Designing a minibinder against Cas1

The target was the CRISPR-associated endonuclease Cas1: MGWRSVIITQHAKLTYSMNMMIVQTRDGINQIPISDINLLLVSTSQAVITSALISKLAENQSKIIFVDEKYQPITETVDYYPNSRNLAKLKNQFKWDEGRKGLLWTRIVTSKIQNQIQVLKNYNLESDSVQNELDQVEFNDLTNREAAAARKYFMNIFGKNFIRRNSGVINAMLDYGYAILLSAFNREIAVNGYLSYLGIHHHSQENQFNLGSDLMEPFRPFVDYWVKVHENVSDFTPDIKFGLVELLSLEIKFNGRKTLLSNAITVYVRDCLRYLSKEIDKVNIEMELIHEVPNDAINDNV

The starting binder was: MASWRITEQPDGTLLVTAERDGKTLIVRVKKQQYELARYIGQYNATASDEEMRELIELLRENGIEVISSTWE

Co-folded model of the target and the binder:
């Protein structure tokens, strides 16, 4: 999986040659190594893309997003389950140990609430009430401290009158950002050969993505942080949507190392799945916002 | 030659019909299990007959309704 986001904004022919994506525009020819590409956003209806390039991007686990005539994201590529020719992983998933699921869920909830506290502290907002909920988390979060913490957290970050399920621009941004995260988590689950409907905590019969929903919980506060920065916008515009897509290119500190949010998701999902399958005995989930250093190499406009 | 399709039923469930070399597998899954339906169809495209039998056994062991199968 690559580390670059490539955005095509003009008439272009996109082809494959010699492990490179060839971008031909009226301004010349650009070559980008396929191995570097995490995301290709085709932000124009005036692009031609060959099936060979699509296939090579899929082999590299690169996502391709397309837009409509109003530049709204409308569709994306969905890969086959690579390396899924044997049933070992699916067999393991059906037999995941209840104790391990409970321990992992406890760690996930703990990490989520810790990250909510980090966001509040970054804005010099009251966080002691959320810390009190964190201190009460028990195995498998049986007393549902996650929900109690979330209620206090959302009131503190967006105001006492904020109601999460109401219509409005803030909630639209949150929903969109969480959907982008969920899509990234579902992709990583599928790449590892597992199914998203088989959760570790959520078992909704209405949700196709219980596992993705469970695993993404520690990462939700990064969406909240981004939305807080933009809380005063009056409308949910295409520019805001593109900004939320680019959240995956945010540099964070994950387990003591600077990395992209997208890479942190890749490592974290893999480690969670390996833990559940008894390949490893611990999952470390420590994340920090990095306020001062944007990643200048993440996003290439072509 | 292999083919498959996923068809939504009136009750909201999905049928995945997988066909290869004169053999057929029909599985009913819940709407939330769309990924499993896709997995079955894709697995059919490349699996051996023995691998298909293994898949069918796994589905039955885990309460997934196999409506009919000629792989037996």
């Amino acid at each position: 999986m690559g580390w670059r986001s490539v955005i095509i904004t003009q008439h272009a022919k996109l082809t494959y040659s010699m492990n490179m994506m060839i971008v031909q525009t009226r301004d010349g020819i650009n070559q980008i190594p396929i191995s570097d590409i995490n995301l290709l956003l085709v932000s124009t209806s005036q692009a031609v893309i060959t099936s060979a390039l699509i296939s090579k991007l899929a082999e590299n686990q690169s996502k391709i997003i397309f837009v409509d005539e109003k530049y709204q994201p409308i569709t994306e590529t969905v890969d086959y389950y690579p390396n899924s020719r044997n049933l070992a992983k699916l067999k393991n998933q059906f037999k995941w140990d209840e104790g391990r699921k409970g321990l992992l869920w406890t760690r996930i909830v703990t990490s989520k609430i810790q990250n909510q506290i980090q966001v509040l502290k970054n804005y010099n907002l009251e966080s002691d009430s959320v810390q009190n909920e964190l201190d009460q988390v028990e195995f498998n979060d049986l007393t549902n401290r996650e929900a109690a913490a979330a209620r206090k957290y959302f009131m503190n970050i967006f105001g006492k009158n904020f109601i999460r399920r109401n219509s409005g621009v803030i909630n639209a941004m949150l929903d969109y950002g969480y959907a982008i995260l969920l899509s990234a988590f579902n992709r990583e689950i599928a790449v590892n050969g597992y199914l998203s409907y088989l959760g570790i905590h959520h078992h909704s019969q209405e949700n196709q993505f219980n596992l993705g929903s469970d695993l993404m919980e520690p990462f939700r506060p990064f969406v909240d942080y981004w939305v807080k920065v933009h809380e005063n916008v009056s409308d949910f515009t295409p520019d805001i949507k593109f900004g939320l897509v680019e959240l995956l290119s945010l540099e964070i500190k994950f387990n003591g190392r600077k990395t992209l949010l997208s890479n942190a998701i890749t490592v974290y999902v893999r480690d969670c799945l390996r833990y559940l399958s008894k390949e490893i005995d611990k999952v470390n989930i420590e994340m920090e916002l990095i306020h001062e250093v944007p990643n200048d190499a993440i996003n290439d406009n072509v | 030659m292999a083919s498959w399709r996923i068809t939504e039923q009136p009750d909201g469930t999905l049928l995945v019909t997988a066909e290869r070399d004169g053999k057929t597998l029909i599985v009913r899954v819940k709407k939330q299990q769309y990924e499993l339906a896709r997995y079955i169809g894709q697995y059919n495209a490349t699996a051996s007959d023995e691998e298909m039998r293994e898949l069918i056994e796994l589905l039955r062991e885990n309460g997934i309704e196999v409506i009919s199968s000629t792989w037996e």

Nothing was measured in a lab: a model predicted each structure, and each outcome was computed from its rating of the interface.

The first mutant, Glu35Lys+Leu55Asp, scored far below the reference, meaning the leading design at the time, here the starting binder. Glu35, in the binder's first helix, had hydrogen-bonded to the backbone of target Ser196, while Leu55, in the second helix, had rested against target Leu87. The mutant could not be placed reliably on the target. Reversing one charge and putting another beside a leucine could each have been costly.

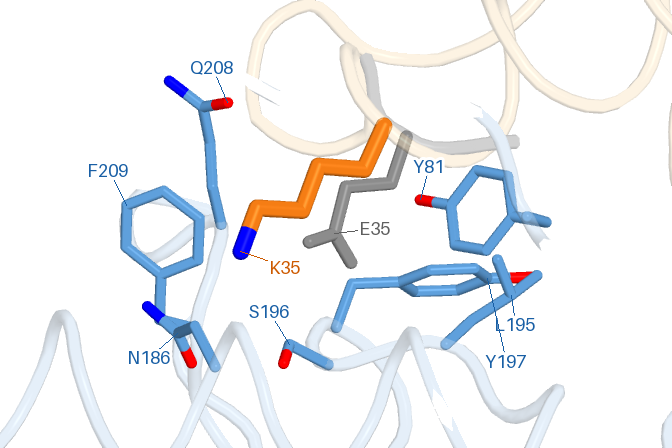
Glu35Lys, laid onto the earlier design's pose near target Ser196 and Phe209, with the old side chain gray, the new one orange and target residues blue. Each close-up shows one of several predicted models, with close polar atoms joined by dashes; the discussion ignores those that don't recur across predictions.

Gln33Phe+Glu35Gln also ranked far lower. Binder loop residue Gln33 had lain against target Tyr197, but the model found no dependable arrangement for the mutant. Glutamine keeps glutamate's shape without its charge, which hinted that the charge at 35 mattered, although Phe33 could equally have been responsible.

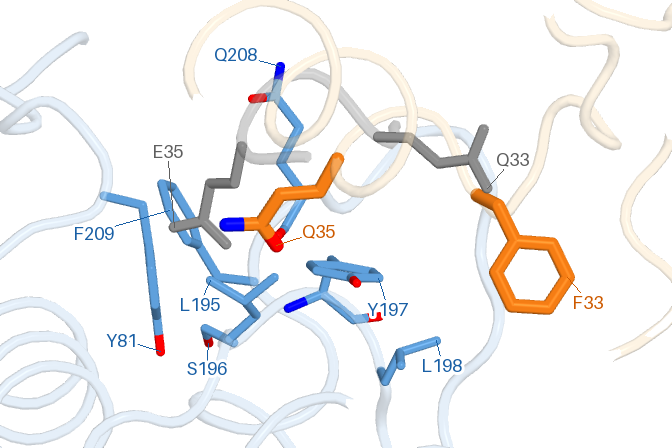
Gln33Phe+Glu35Gln near target Ser196, Tyr197 and Phe209.

Tyr39Trp+Leu58Gln scored below the reference. In the first helix, tryptophan kept tyrosine's contacts with target Leu87 and Leu90 and reached Arg85 and Leu195, but lost Tyr81 and the hydrogen bond to the Ser84 backbone. In the second helix, Leu58 had covered target Leu87, Leu90, Lys91 and Phe94, whereas glutamine met only Lys91. A polar amide probably suited this greasy patch poorly, though the two edits were not separated.

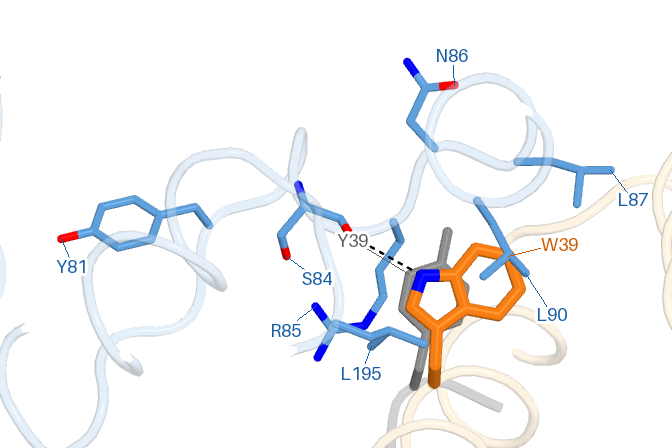
Tyr39Trp among target Tyr81, Ser84, Leu87 and Leu90.

With Glu35Met+Gln42Glu, the design ranked far lower and its position on the target became uncertain. Besides changing Glu35, it altered Gln42 in the same helix, which had touched target Tyr80 and hydrogen-bonded to the Tyr81 backbone. Glutamate lacks the amide's ability to donate a hydrogen bond, which may have added to the loss.

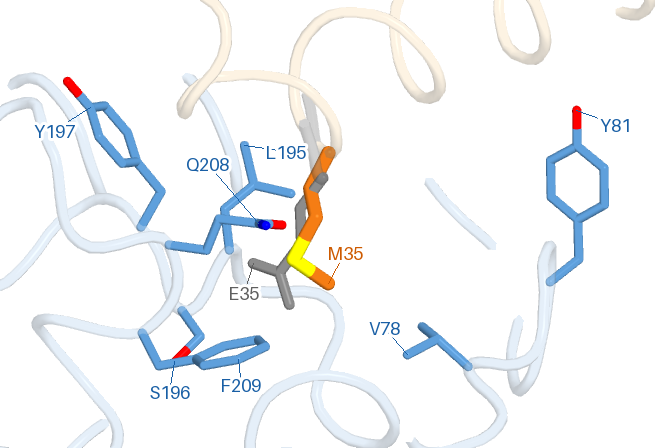
Glu35Met near target Tyr81, Ser196 and Phe209.

Glu35Tyr+Glu54Asp scored far below the reference, again without a trustworthy placement. Glu54, in the binder's second helix, had only grazed target Leu87, so suspicion fell more naturally on the bulky ring replacing Glu35 beside target Ser196.

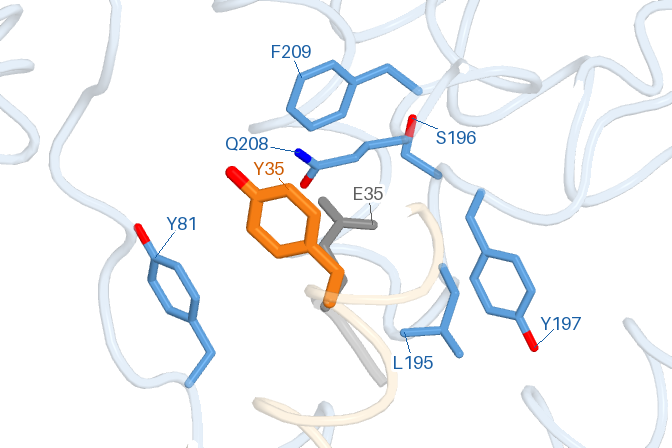
Glu35Tyr near target Ser196, Tyr197 and Phe209.

Tyr34Gln+Glu54Leu ranked lower. Before and after, binder position 34 just brushed target Gln208, and position 54 just brushed Leu87, so the direct contacts explained little. Elsewhere, binder Gln32 lost its hydrogen bonds to the backbone of target Ser204 and Asn207, suggesting a small shift in the binder's loop.

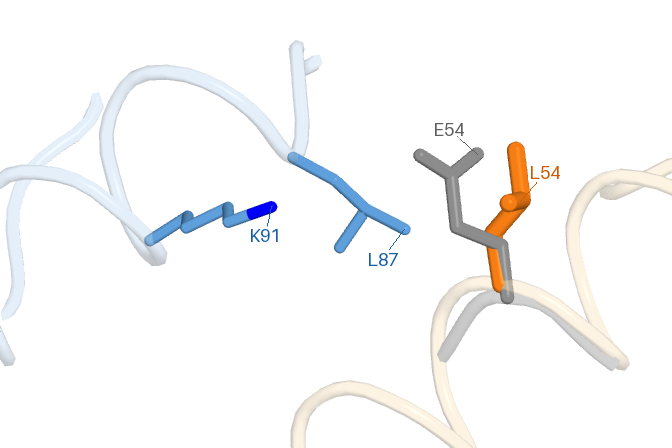
Glu54Leu beside target Leu87 and Lys91.

Glu35Met alone scored below the reference. Methionine touched target Tyr81 but gave up the Ser196 hydrogen bond and the Phe209 contact, and binder Gln32 lost its bond to target Ser204. This isolated a cost at position 35, plausibly the loss of a carboxylate that anchored the helix to the target's backbone. The steeper fall of the earlier pair suggested that Gln42Glu had contributed too.

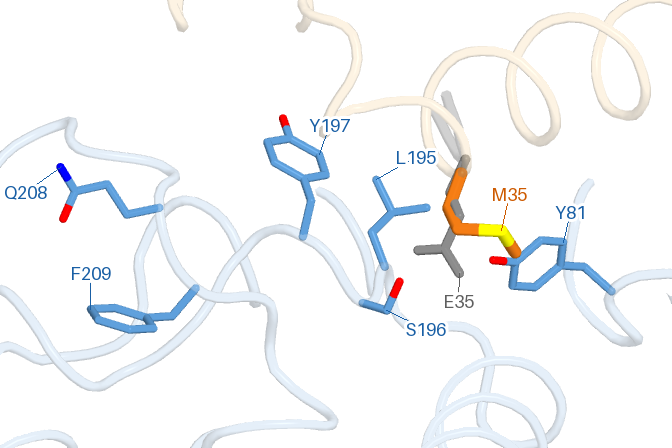
Glu35Met with target Tyr81, Ser196 and Phe209.

Gln32Glu+Tyr43Ser ranked lower. In the binder's loop, Glu32 still lay against target Gln205 and Gln208 but no longer bonded to the Ser204 and Asn207 backbone. In the first helix, Ser43 hydrogen-bonded to target Arg85 but abandoned tyrosine's contact with Leu87, which binder Tyr39 also lost.

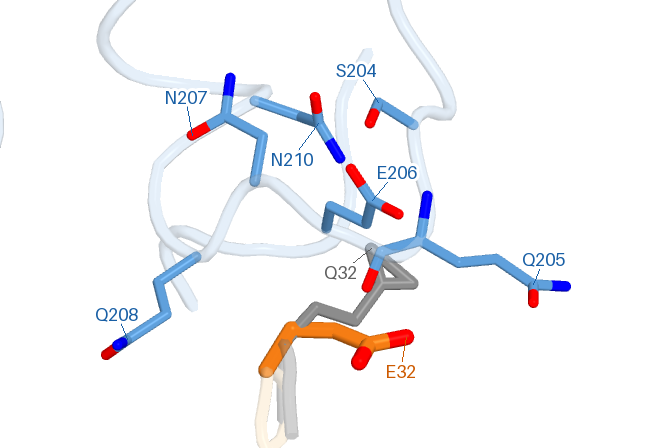
Gln32Glu beside target Ser204, Gln205, Asn207 and Gln208.

On its own, Gln32Glu also scored below the reference. Both backbone bonds vanished again, and only the contact with target Gln205 remained. The likely reason was that glutamine can donate hydrogen bonds to backbone carbonyls, while a charged glutamate can only accept them.

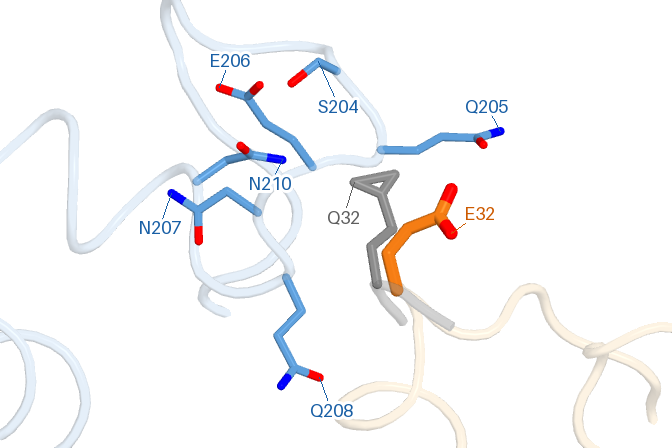
Gln32Glu and the target loop from Ser204 to Gln208.

Tyr39Phe scored above the reference and replaced it. Without its hydroxyl, the ring lost the bond to target Ser84 and the contact with Tyr81, kept Leu87 and Leu90, and settled against Arg85 and Asn86. Binder Gln32 gained a bond to the target Gln205 backbone, and binder Ile64 reached target Phe94. A purely nonpolar ring apparently sat better among the leucines, and later mutants all carried it.

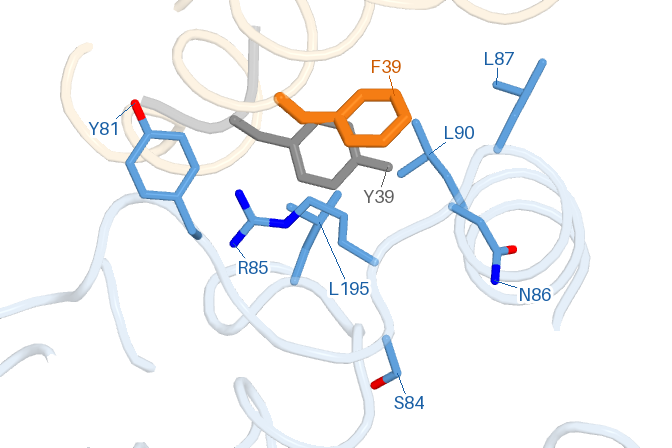
Tyr39Phe among target Ser84, Arg85, Asn86, Leu87 and Leu90.

Glu35Ser+Leu55Ser ranked far lower than this new reference, and no reliable complex emerged. Glu35 had been bonding to both the backbone and side chain of target Ser196, and Leu55 had touched target Leu87. Serine was probably too short to replace either interaction.

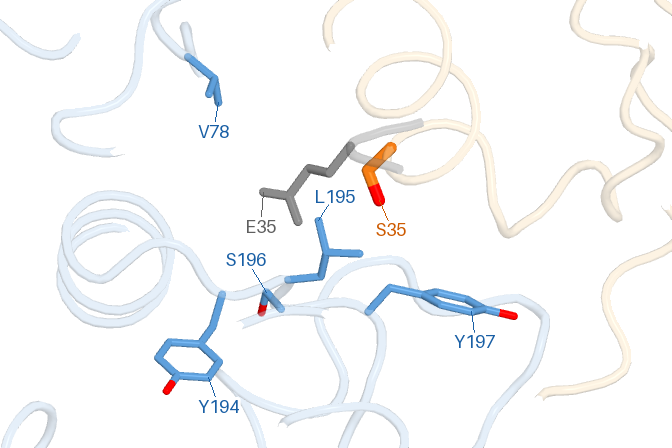
Glu35Ser near target Leu195, Ser196 and Tyr197.

Lys30Pro+Lys31Pro scored far below the reference. Lys30 had hydrogen-bonded to target Gln205, while Pro30 made no lasting contact; position 31 remained marginal. Next door, binder Gln32 lost its bonds to the backbone of target Ser204, Gln205 and Asn207. Prolines restrict backbone shape, so the pair may have bent the loop away from its bonding geometry.

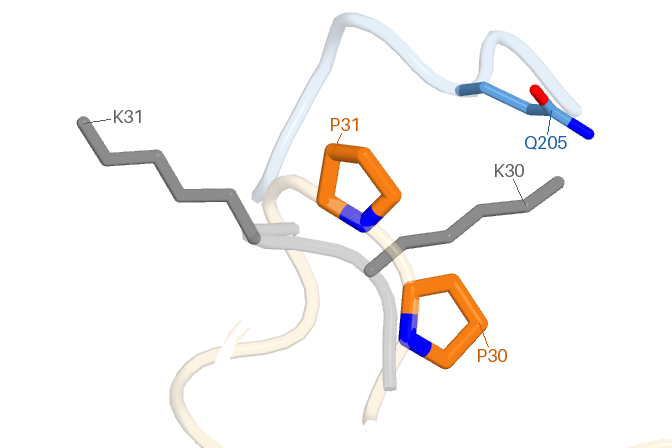
Lys30Pro+Lys31Pro near target Gln205.

Arg38Leu+Tyr43Phe ranked higher, and both edits to the first helix were carried forward. Leu38 kept arginine's contact with target Tyr80 while giving up a bond to the Asp79 backbone, and Phe43 lay against target Leu87 as tyrosine had. Binder Glu35 gained a salt bridge to target Arg85, as binder Gln42 lost its bond to that residue. Nonpolar side chains may have suited these aromatic and aliphatic neighbors, but neither edit could take the credit alone.

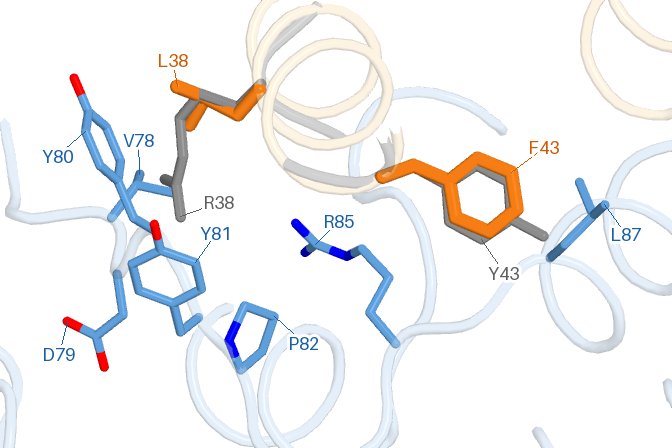
Arg38Leu+Tyr43Phe near target Asp79, Tyr80, Arg85 and Leu87.

The mutant Tyr34Trp+Glu61Tyr ranked far lower. Trp34 formed a new hydrogen bond to target Gln208, and binder position 61 stayed off the target with either side chain. Binder Phe39, however, lost target Leu87. The added bulk may have displaced the helix, though the contacts did not fully explain so large a drop.

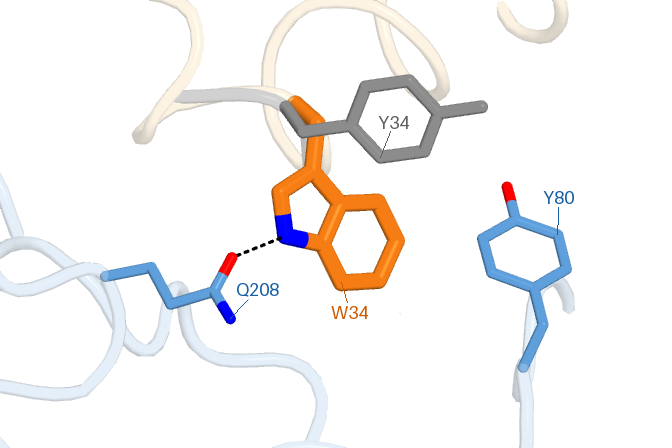
Tyr34Trp near target Tyr80 and Gln208.

Asn44Ala+Leu58Phe scored above the reference and took its place. Binder position 44 had no persistent target contact before or after. Phe58 retained target Leu90, Lys91 and Phe94 and added Leu87, which Leu58 no longer reached in the reference. The larger ring plausibly filled this patch better, although alanine, which favors helices, may also have helped.

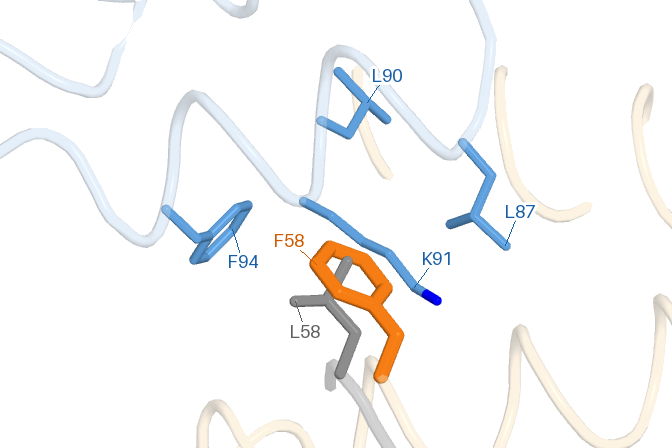
Leu58Phe against target Leu87, Leu90, Lys91 and Phe94.

Glu54Val ranked lower. By this stage binder Glu54 lay against target Leu87 and Lys91 and formed a salt bridge with the lysine. Valine kept only Leu87, so the loss of the charge pair was a likely cause.

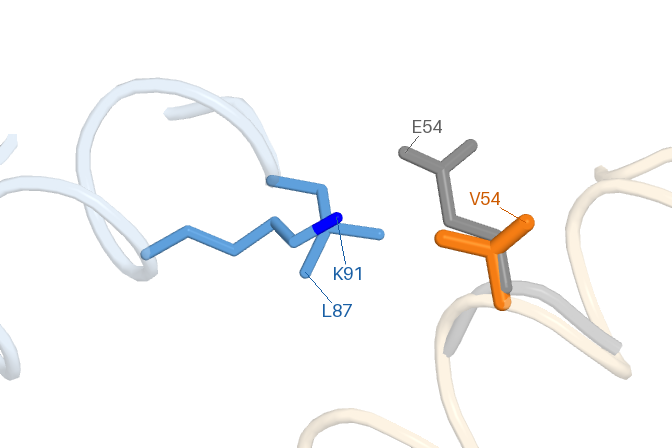
Glu54Val beside target Leu87 and Lys91.

Lys31His+Asn62Trp scored below the reference. His31 lost the binder loop's faint contact with target Gln208, and Trp62, in the second helix, touched target Phe94 just as asparagine had. The larger ring gained no new partner, but the contacts offered no clear reason for the decline.

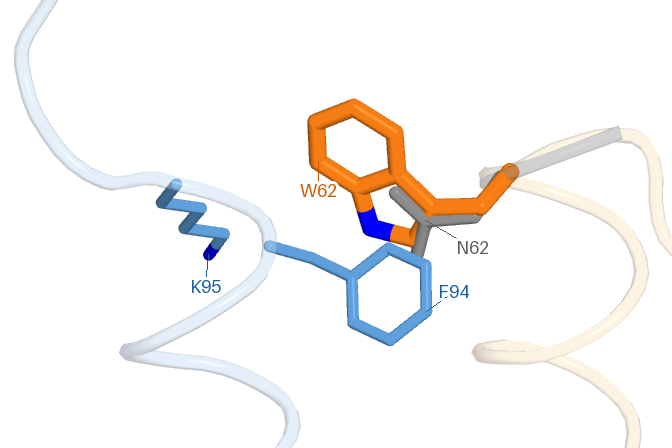
Asn62Trp near target Phe94 and Lys95.

The best design overall carried Arg38Leu+Tyr39Phe+Tyr43Phe+Asn44Ala+Leu58Phe and ranked far higher than the start, with a confidently predicted interface: MASWRITEQPDGTLLVTAERDGKTLIVRVKKQQYELALFIGQFAATASDEEMRELIEFLRENGIEVISSTWE

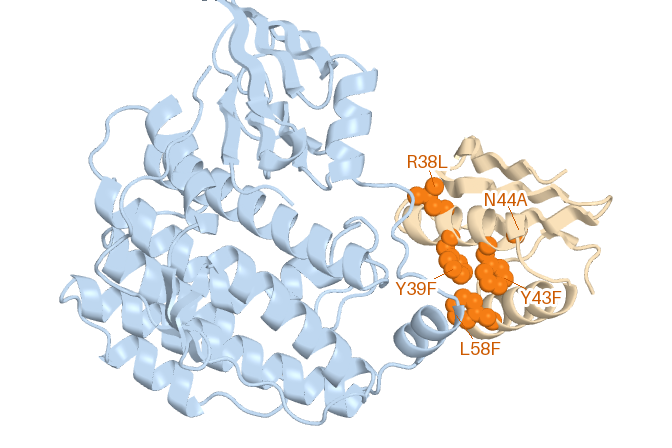
The whole final complex, with the target pale blue, the binder pale orange and the side chains that differ from the start as orange spheres.

The predictions favored a binder that served two kinds of surface on Cas1. The patch formed by target Leu87, Leu90 and Phe94 suited nonpolar side chains: phenylalanine at binder positions 39, 43 and 58, with Ile64 alongside and Leu55 retained. Nearby, binder Leu36 met target Leu195 and Leu38 met target Tyr80. Of the favored edits, only Tyr39Phe was tested alone.

The polar sites favored specific partners: binder Glu35 for target Ser196, Gln32 for the backbone of target Ser204 and Asn207, and Glu54 for target Lys91. Single edits supported all three, while evidence for keeping binder Lys30 and Gln42 came only from pairs. The predictions argued against replacing Glu35, making position 32 acidic, putting prolines at 30 and 31, or placing polar side chains against the leucine patch. Bulk alone was not rewarded either, since every mutant that introduced a tryptophan ranked lower.